Mutating an antibody Fv against a bacterial four helix bundle protein

The target was a bacterial four helix bundle protein, and the binder was an antibody Fv. The site was a largely helical surface, with exposed hydrophobic side chains lying among acidic and basic ones. All structures and binding effects described here were computed, not measured.

Target sequence: MFKFENLKVYQKALVFADIVYRITNSWPKQEIYGLTNQFRRAAISIALNIAEGSSRTNKDFSHFLSLARGSCFECVAILMIAKNQKLITNNQYLDIYGKCLEMSKMLSSLRTKINGN

Starting Fv: VH: DVQLQESGPSLVKPSQTLSLTCSVTGDSVSRNFWSWIRKFPGNRLEYMGFVFTEEDKYYNPSLKSRISITRDTSKNQYYLDLNSVTTEDTATYYCANRGLTYWGQGTLVTVSA VL: DIVLTQSPATLSVTPGNSVSLSCRASQSVSFALHWYQQKSHESPRLLIKYARTRESGIPSRFSGSGSGTDFTLSINSVETEDFGMYFCQQDFDRPYTFGGGTKLEIK

Backbone model:
């Protein structure tokens, strides 16, 4: 078992990616190369950046955690566009937004911990 | 360090509004999502909803027309209002963060004539 | 709504023996399945997050496994302080739901 697999933020990022795939599965086919693609890529990037960074020095890990946090921000922006296009309900919006905010806070906290260690 | 404390009446009459307060210490109410959970007699737990901002709230559909969760950042408190209660709303009510890692002690509210 | 079915409803065990508690979801919840302990007159206590990750301060005799729909909480060498209610909870999709609980009691 790789060390990053035990990080709660990584586990949450995997769950988040599953949620995004499920939600976007119902989106119109014309979005496959547009908003669906962008949302899925941003969601997956959260987990991938955590995993890649965990194999590196603390300085590099901190950088990859910043990239993962940026992907959370991208997910929120896409989520706002999806809401305005009526691709998701307000209740879906709030739930996913909350998950992104939680991951963003967890990533910031982890960055602080590895920079102080 | 985060501590949550429920307060409010222990007895409410049917058709009235159940109102509870959660006092938060060790964290700011404005910085997190805050939730209410209840436990019925017979050990069934129900996630009632959460609040983040005045506009950003989630209510369990089973309660949507009766429930309101609000906050007051100046008092560092958030609130539960449950309208038109019946004896079926008798439960122990808990405040908690959205992630359910910090819980209050719980307060038993009995709905009885 | 995602229904979480816990079994057995009651589990009687002699301290020192090991037990497994089951939680089955009506549809996949990925790893978003969490385990809580609740003793009499106490609030719930988080034991396991994301199916298998022990919370800080939780004894190593507690472990979790599973993904998707089938989940297990295992307690190796049950101690007298372990008796009480155990709940699984999912936050994969709204409404967030709890299982009906398993009561762990002394045999």
């Amino acid at each position: 078992m790789f060390k990053f697999e035990n990080l709660k933020v990584y586990q949450k990022a995997l769950v988040f990616a599953d949620i995004v795939y499920r939600i976007t599965n119902s989106w119109p086919k014309q979005e496959i190369y547009g908003l669906t693609n962008q949302f899925r890529r941003a969601a997956i990037s959260i987990a991938l950046n955590i995993a890649e960074g965990s194999s590196r020095t603390n300085k590099d890990f901190s950088h990859f955690l910043s990239l993962a946090r940026g992907s959370c921000f991208e997910c929120v922006a896409i989520l706002m566009i999806a809401k305005n296009q009526k691709l998701i309900t307000n209740n879906q919006y709030l739930d996913i937004y909350g998950k992104c905010l939680e991951m963003s806070k967890m990533l910031s906290s982890l960055r602080t911990k590895i920079n102080g260690n | 360090d985060v501590q949550l404390q429920e307060s409010g009446p222990s007895l409410v009459k049917p058709s009235q509004t159940l109102s509870l307060t959660c006092s938060v210490t060790g964290d700011s109410v404005s910085r997190n999502f805050w939730s209410w959970i209840r436990k019925f007699p017979g050990n069934r737990l129900e996630y009632m909803g959460f609040v983040f901002t005045e506009e950003d709230k989630y209510y369990n559909p089973s309660l949507k027309s009766r429930i309101s969760i609000t906050r007051d950042t100046s008092k560092n408190q958030y609130y539960l209002d449950l309208n038109s209660v019946t004896t079926e709303d008798t439960a122990t009510y808990y405040c908690a963060n959205r992630g359910l890692t910090y819980w209050g002690q719980g307060t038993l509210v009995t709905v009885s004539a | 709504d995602i229904v979480l079915t816990q079994s057995p409803a009651t589990l009687s065990v002699t301290p020192g023996n090991s037990v497994s508690l089951s939680c089955r979801a009506s549809q996949s919840v990925s790893f978003a399945l969490h385990w809580y302990q609740q003793k009499s007159h106490e609030s719930p206590r988080l034991l396991i997050k994301y199916a298998r990750t022990r919370e800080s301060g939780i004894p190593s005799r507690f472990s979790g496994s599973g993904s998707g729909t089938d989940f297990t909480l295992s307690i190796n060498s049950v101690e007298t302080e372990d008796f009480g209610m155990y709940f699984c909870q999912q936050d994969f999709d709204r409404p967030y739901t709890f299982g009906g609980g398993t009561k762990l009691e002394i045999k």

The prefixes H: and L: mark the binder's heavy and light chains, and residues without a prefix belong to the target. Numbering runs sequentially along each chain. Each variant was compared with the template, meaning the best design up to that point.

The first variant had serine in place of H:Arg31, isoleucine in place of L:Phe31 and threonine in place of L:Arg94. Its predicted affinity declined sharply. In the template, H:Arg31 had bonded to Lys105 through its backbone, L:Phe31 had grazed Val15, and L:Arg94 in CDR-L3 had a salt bridge to Asp95 and a hydrogen bond to the Asn91 backbone. The variant could not be placed reliably on the target, so the cause remained unclear.

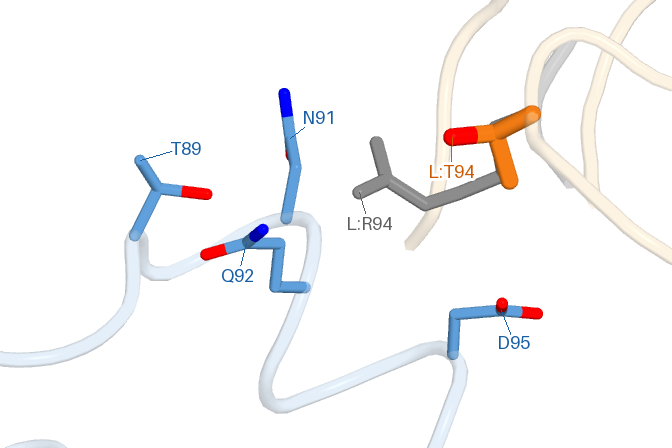
Threonine in place of L:Arg94, overlaid on the template's pose near Thr89, Asn91, Gln92 and Asp95, with the old side chain gray, the new one orange and target residues blue. Only one of the repeated predictions is pictured each time, with dashes for its possible hydrogen bonds; the text follows the consensus of the predictions, so the two can differ.

With serine in place of H:Arg31, aspartate in place of H:Glu54 and threonine in place of L:Arg94, the Fv was expected to bind far better. H:Ser31 kept the backbone bond to Lys105, and H:Asp54, like the glutamate, made no lasting contact. L:Thr94 lay against Asp95 without the arginine's polar bonds, while H:Phe50 gained contact with Leu94 and H:Tyr58 with Asn91. Removing the long arginine may have let CDR-H2 settle there, although H:Arg98 lost its bridge to Asp95 and L:Tyr96 its bond to Lys99. The previous variant shared two of these mutations, so the combination evidently mattered. This became the template.

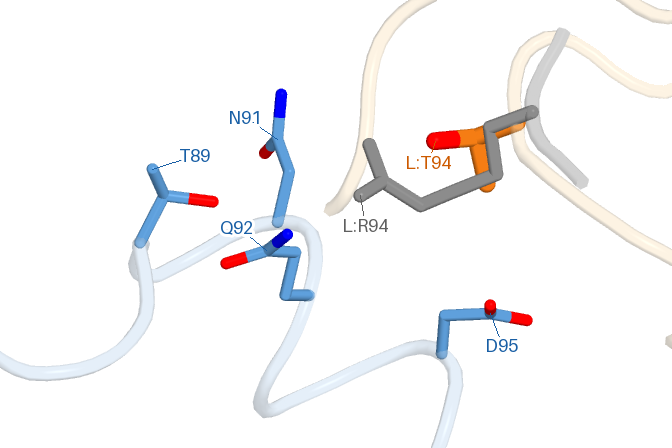
Threonine in place of L:Arg94, with Thr89, Asn91, Gln92 and Asp95.

Applied to this template, asparagine in place of H:Asp56, tryptophan in place of L:Tyr50 and glutamate in place of L:Tyr96 were predicted to be highly detrimental to binding. L:Tyr96 had rested on Asp95 and hydrogen bonded to it, whereas the glutamate, a poor partner for another acid, held no contact. The tryptophan reached Val15 but gave up Lys8 and the bond to Lys12, and the contact at H:56 shifted from Leu94 to Tyr97. Salt bridges regained elsewhere did not compensate.

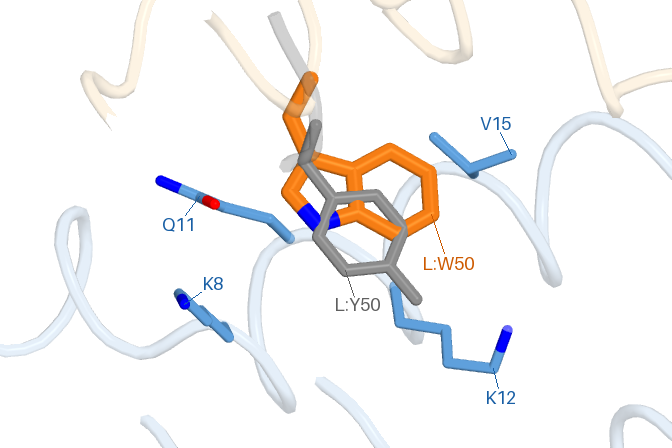
Tryptophan in place of L:Tyr50, with Lys8, Gln11, Lys12 and Val15.

For the variant with arginine in place of H:Ser31, tyrosine in place of H:Arg98 and glutamine in place of L:Thr94, computed affinity held about steady, and the template was kept. H:Arg98 in CDR-H3 had paired with Glu102 but also sat near the positive Lys12 and Lys99. Tyrosine exchanged both attraction and repulsion for contact with Gly98 and a bond to the Asp95 backbone, perhaps an even trade. The other two positions kept their contacts.

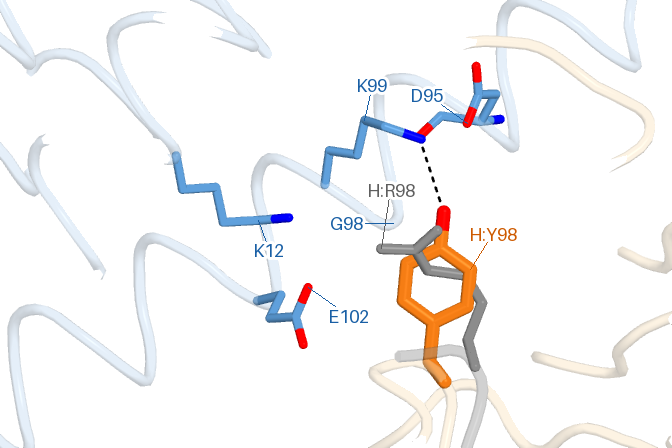
Tyrosine in place of H:Arg98, with Lys12, Asp95, Gly98, Lys99 and Glu102.

With proline in place of L:Tyr50 and tryptophan in place of L:Tyr96, the Fv was modelled as binding far worse. L:Tyr50 in CDR-L2 had stretched across Lys8, Gln11 and Lys12, and proline reached only Gln11. The tryptophan merely brushed Asp95 and Lys99 and lacked the tyrosine's hydrogen bond, suggesting that an aromatic ring alone was not enough there.

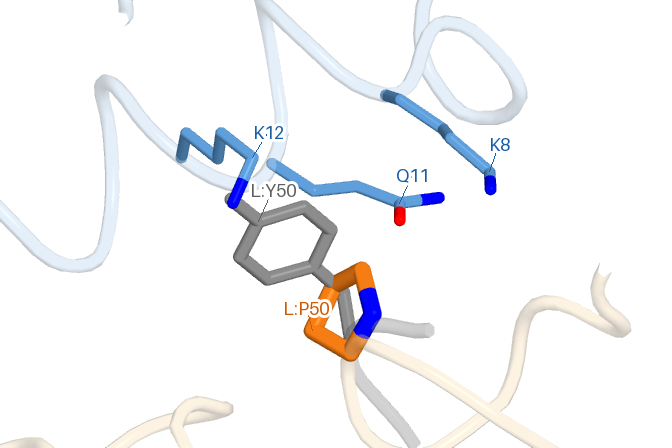
Proline in place of L:Tyr50, with Lys8, Gln11 and Lys12.

Putting aspartate in place of H:Tyr58, tyrosine in place of L:Ser28 and glutamine in place of L:Thr94 was predicted to harm binding greatly. The original residues had met Asn91, the edge of Arg22 and Asp95, respectively, and no dependable complex emerged for the variant. The glutamine had already appeared in a neutral variant, so suspicion fell more on an added acid in the neighborhood of Asp95 or a bulky ring beside Arg22.

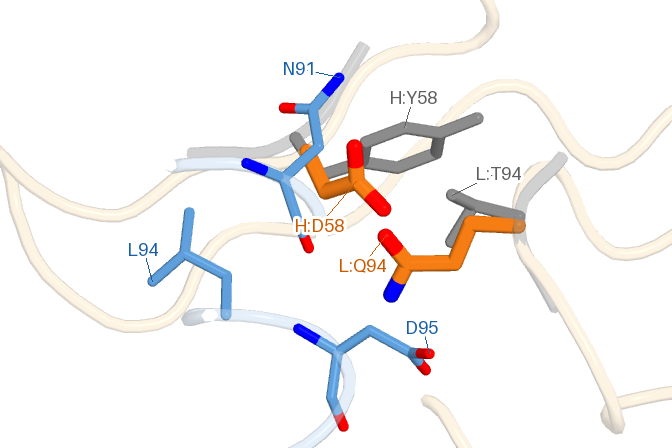
Aspartate in place of H:Tyr58 and glutamine in place of L:Thr94, overlaid on the template's pose near Asn91, Leu94 and Asp95.

For the variant with asparagine in place of H:Ser31, tyrosine in place of H:Arg98 and tyrosine in place of L:Phe92, predicted affinity was essentially unchanged. L:Tyr92 kept the ring against Val15, Ile19 and Arg22 and added hydrogen bonds to Asp18 and Arg22. However, L:Ser30 lost its bond to Asp18 and L:Tyr50 its bond to Lys12, which may have cancelled the gain. H:Tyr98 again covered Gly98, and H:Asn31 kept the backbone bond to Lys105. The template stayed.

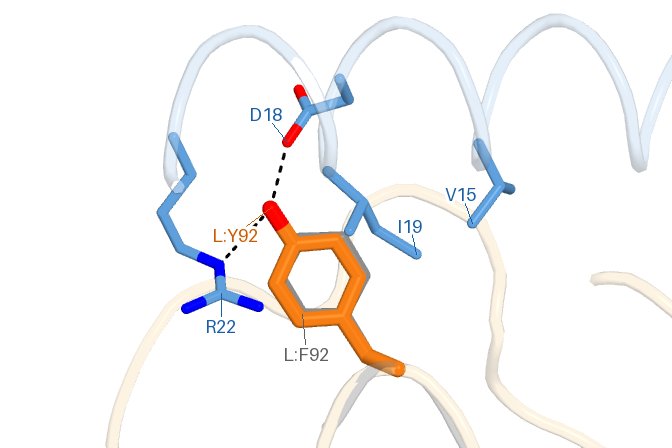
Tyrosine in place of L:Phe92, with Val15, Asp18, Ile19 and Arg22.

With aspartate in place of H:Phe33 and lysine in place of H:Phe50, the Fv was expected to bind much more weakly. H:Phe33 in CDR-H1 had covered Tyr97, Gly98 and Leu101, while H:Phe50 had covered Leu94. The variant had no trustworthy bound structure, but burying charges against such a nonpolar patch would plausibly strip them of water and offer little in return.

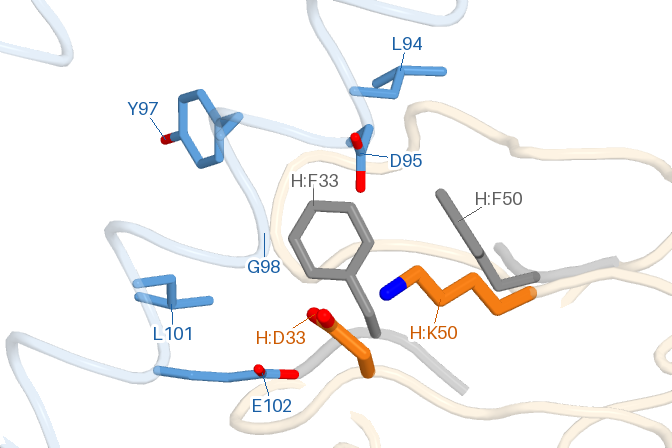
Aspartate in place of H:Phe33 and lysine in place of H:Phe50, overlaid on the template's pose near Leu94, Tyr97, Gly98 and Leu101.

Applied together, serine in place of H:Phe33 and asparagine in place of L:Ser30 were predicted to be very damaging to binding. Again the bound arrangement was uncertain. A glycine such as Gly98 leaves a hollow on a helix that a ring can fill, and serine was probably too small for that job. The asparagine may also have disturbed the hydrogen bond that L:Ser30 had made to Asp18.

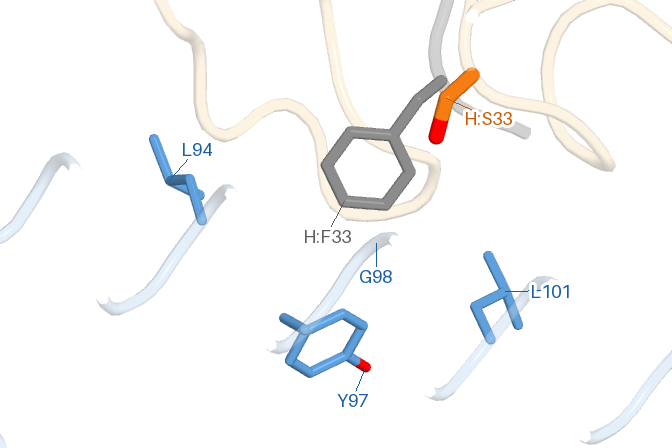
Serine in place of H:Phe33, overlaid on the template's pose near Leu94, Tyr97, Gly98 and Leu101.

For the variant with arginine in place of H:Tyr58, leucine in place of H:Arg98 and serine in place of L:Thr53, computed affinity fell steeply. None of the new residues engaged the target consistently. Gone were the tyrosine's contact with Asn91, the arginine's bridge to Glu102, and the threonine's contact with Lys8 and bond to Gln11. L:Phe92 also slipped off Val15, so the losses spanned both chains.

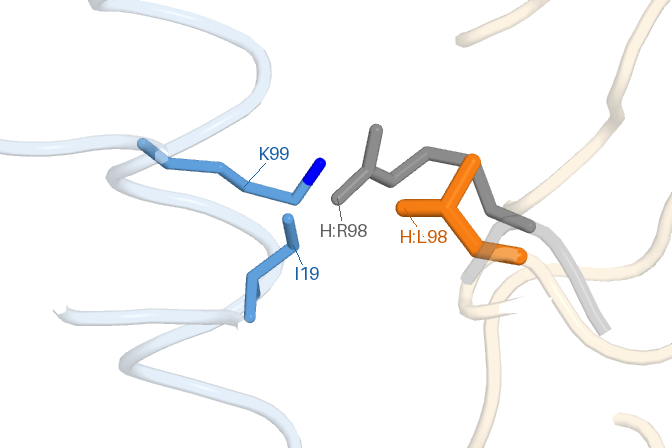
Leucine in place of H:Arg98, with the template overlaid on the variant's pose and Ile19 and Lys99 drawn.

With threonine in place of H:Phe33, asparagine in place of H:Tyr58 and aspartate in place of H:Arg98, the Fv was modelled as binding far less well. Threonine left the patch around Gly98 uncovered, asparagine only skimmed Asn91, Leu94 and Asp95, and H:Phe50 lost Leu94. H:Asp98 sat against Glu102, turning a salt bridge into a likely repulsion.

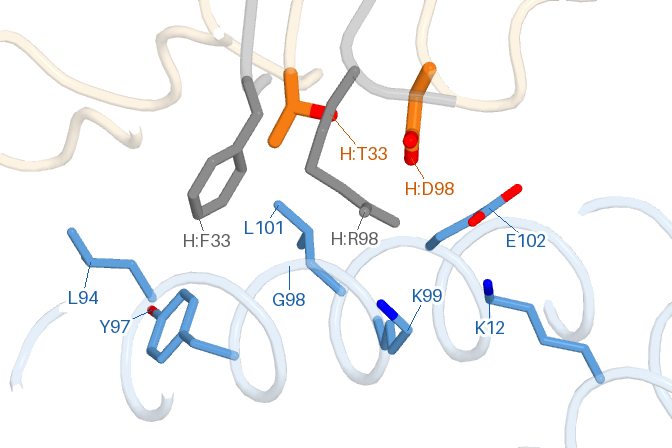
Aspartate in place of H:Arg98 and threonine in place of H:Phe33, with Tyr97, Gly98, Lys99, Leu101 and Glu102.

Putting aspartate in place of H:Asn32 and glycine in place of H:Tyr58 was predicted to be roughly neutral for binding. The asparagine had only grazed Leu101 and Lys105, whereas aspartate formed a salt bridge with Lys105. Glycine gave up Asn91, and H:Phe33 picked up Leu94. Either the tyrosine was dispensable or the new contacts paid for its loss. Neither mutation was carried forward.

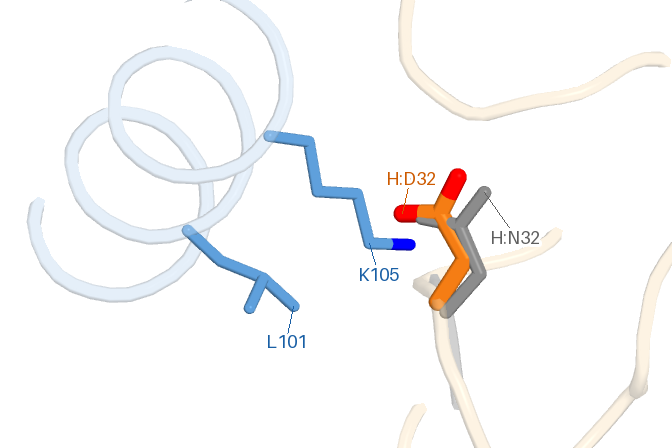
Aspartate in place of H:Asn32, with Leu101 and Lys105.

For the variant with arginine in place of L:Phe31, glutamine in place of L:Asp93 and arginine in place of L:Tyr96, predicted affinity dropped a long way. With no reliable complex, any explanation was tentative. The glutamine removed an acid near Asp95, but one arginine put charge beside the hydrophobic Val15, and the other replaced the tyrosine bonded to Asp95, possibly approaching the like charge of Lys99.

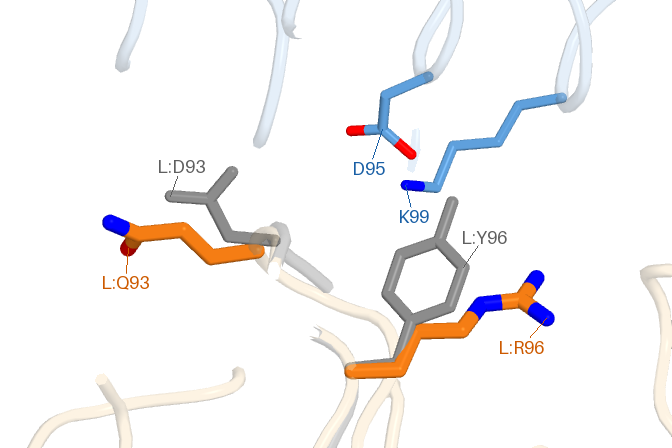
Arginine in place of L:Tyr96 and glutamine in place of L:Asp93, overlaid on the template's pose near Asp95 and Lys99.

With isoleucine in place of L:Phe31 and glutamine in place of L:Asp93, the Fv was expected to bind better. Where phenylalanine had hardly reached Val15, the branched isoleucine in CDR-L1 fitted against both Gln11 and Val15. Glutamine made little contact but removed the negative charge near Asp95, which may have helped H:Arg98 regain its bridge to that residue. The L:Ser28 backbone bonded to Arg22, and L:Tyr50 gained Val15 while losing its bond to Lys12. Each mutation had appeared earlier in a much poorer variant, so their value apparently depended on the accompanying changes. This became the template.

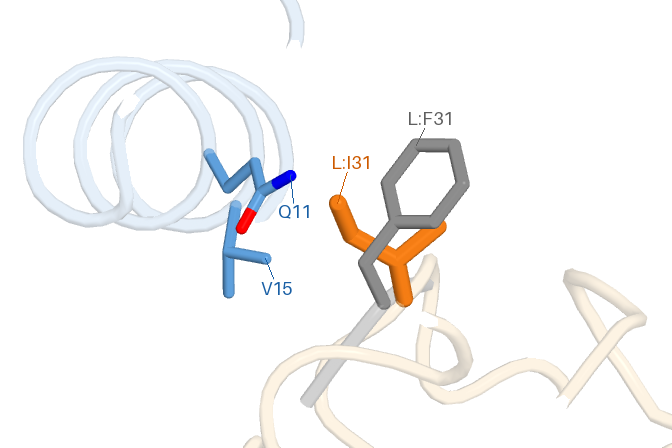
Isoleucine in place of L:Phe31, with Gln11 and Val15.

Applied to the new template, valine in place of H:Trp34 and serine in place of L:Asp91 were predicted to be strongly detrimental to binding. H:Trp34 had no stable target contact, L:Asp91 had a backbone hydrogen bond with Lys99, and the variant could not be positioned with confidence. The contacts did not explain the result, though the tryptophan may have supported CDR-H1 from within.

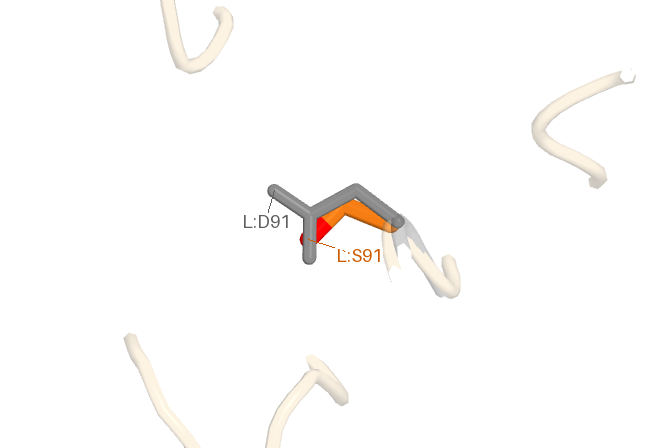
Serine in place of L:Asp91, overlaid on the template's pose.

For the variant with proline in place of L:Arg52 and methionine in place of L:Tyr96, modelled affinity declined greatly. L:Arg52 in CDR-L2 had held the target's N-terminal end, lying against Met1 and bonding to Asn6 and the Glu5 backbone. Proline, which cannot donate such bonds, only brushed Gln11, and methionine lost the tyrosine's hold on Asp95. New hydrogen bonds elsewhere, including one from L:Thr94 to Asp95, did not make up the difference.

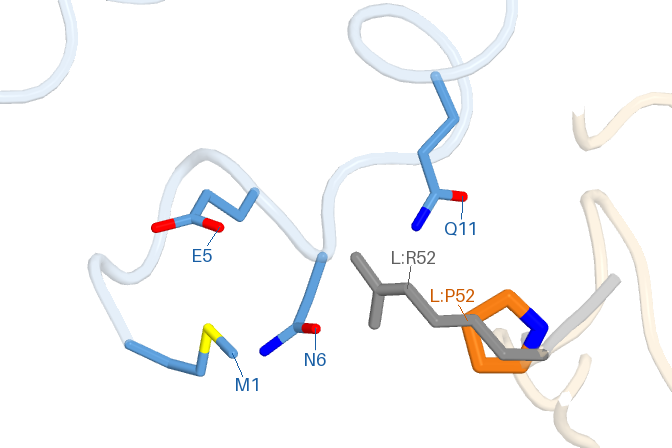
Proline in place of L:Arg52, with Met1, Glu5, Asn6 and Gln11.

With tryptophan in place of H:Ser31, aspartate in place of H:Arg98 and aspartate in place of L:Ser28, the Fv was predicted to bind far worse. H:Trp31 and L:Asp28 preserved the backbone bonds to Lys105 and Arg22. H:Asp98 lost the bridges to Asp95 and Glu102 and faced Glu102 with a like charge, making this reversal the likeliest cause, although it was not tested alone.

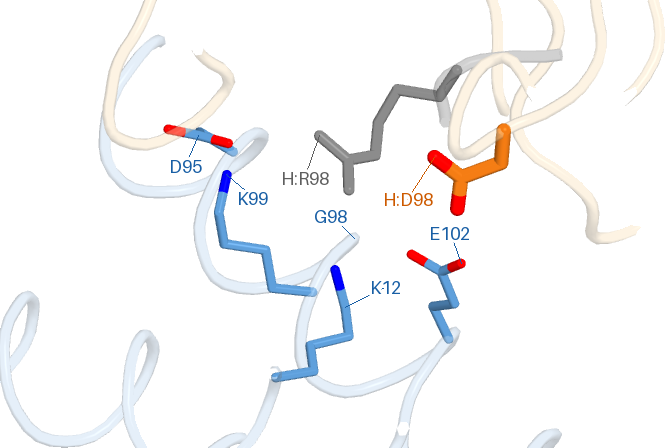
Aspartate in place of H:Arg98, with Lys12, Asp95, Gly98, Lys99 and Glu102.

The best design overall had serine in place of H:Arg31, aspartate in place of H:Glu54, isoleucine in place of L:Phe31, glutamine in place of L:Asp93 and threonine in place of L:Arg94. It was predicted to bind far better than the starting Fv, with a confidently modelled interface.

Final Fv: VH: DVQLQESGPSLVKPSQTLSLTCSVTGDSVSSNFWSWIRKFPGNRLEYMGFVFTDEDKYYNPSLKSRISITRDTSKNQYYLDLNSVTTEDTATYYCANRGLTYWGQGTLVTVSA VL: DIVLTQSPATLSVTPGNSVSLSCRASQSVSIALHWYQQKSHESPRLLIKYARTRESGIPSRFSGSGSGTDFTLSINSVETEDFGMYFCQQDFQTPYTFGGGTKLEIK

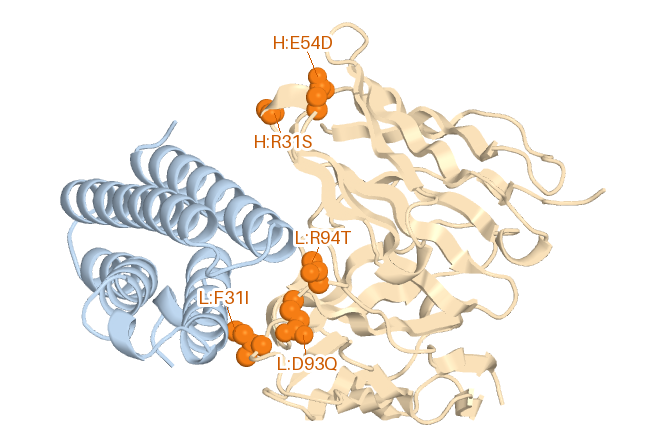
The whole final complex, with the target pale blue, the binder pale orange and side chains that differ from the start as orange spheres.

Since mutations always came in groups, the preferences at single positions were inferences. On the heavy chain, the predictions favored aromatic cover over Leu94, Tyr97, Gly98 and Leu101, supplied by H:Phe33, H:Phe50 and H:Phe52. Every variant with a small polar or charged residue at H:33 fared far worse. At H:98 they favored arginine reaching Asp95 and Glu102, with tyrosine tolerated, while aspartate and leucine appeared only in much poorer variants. H:31 bonded through its backbone and accepted several side chains.

On the light chain, the predictions favored hydrophobic contact around Val15 and Ile19 from L:Ile31, L:Ala32 and L:Phe92, with tyrosine also acceptable at L:92. They favored keeping L:Tyr50 along Lys8 to Val15 and L:Tyr96 on Asp95, along with polar partners at the rim: L:Ser30 for Asp18, L:Arg52 for the N-terminal end, L:Thr53 for Gln11 and L:Glu55 for Lys8. Neutral residues at L:93 and L:94 accompanied the gains, even at the cost of a salt bridge. The predictions argued against putting charge on either hydrophobic patch, pointing acids at Asp95 or Glu102, and replacing L:Tyr50 or L:Tyr96, even with tryptophan.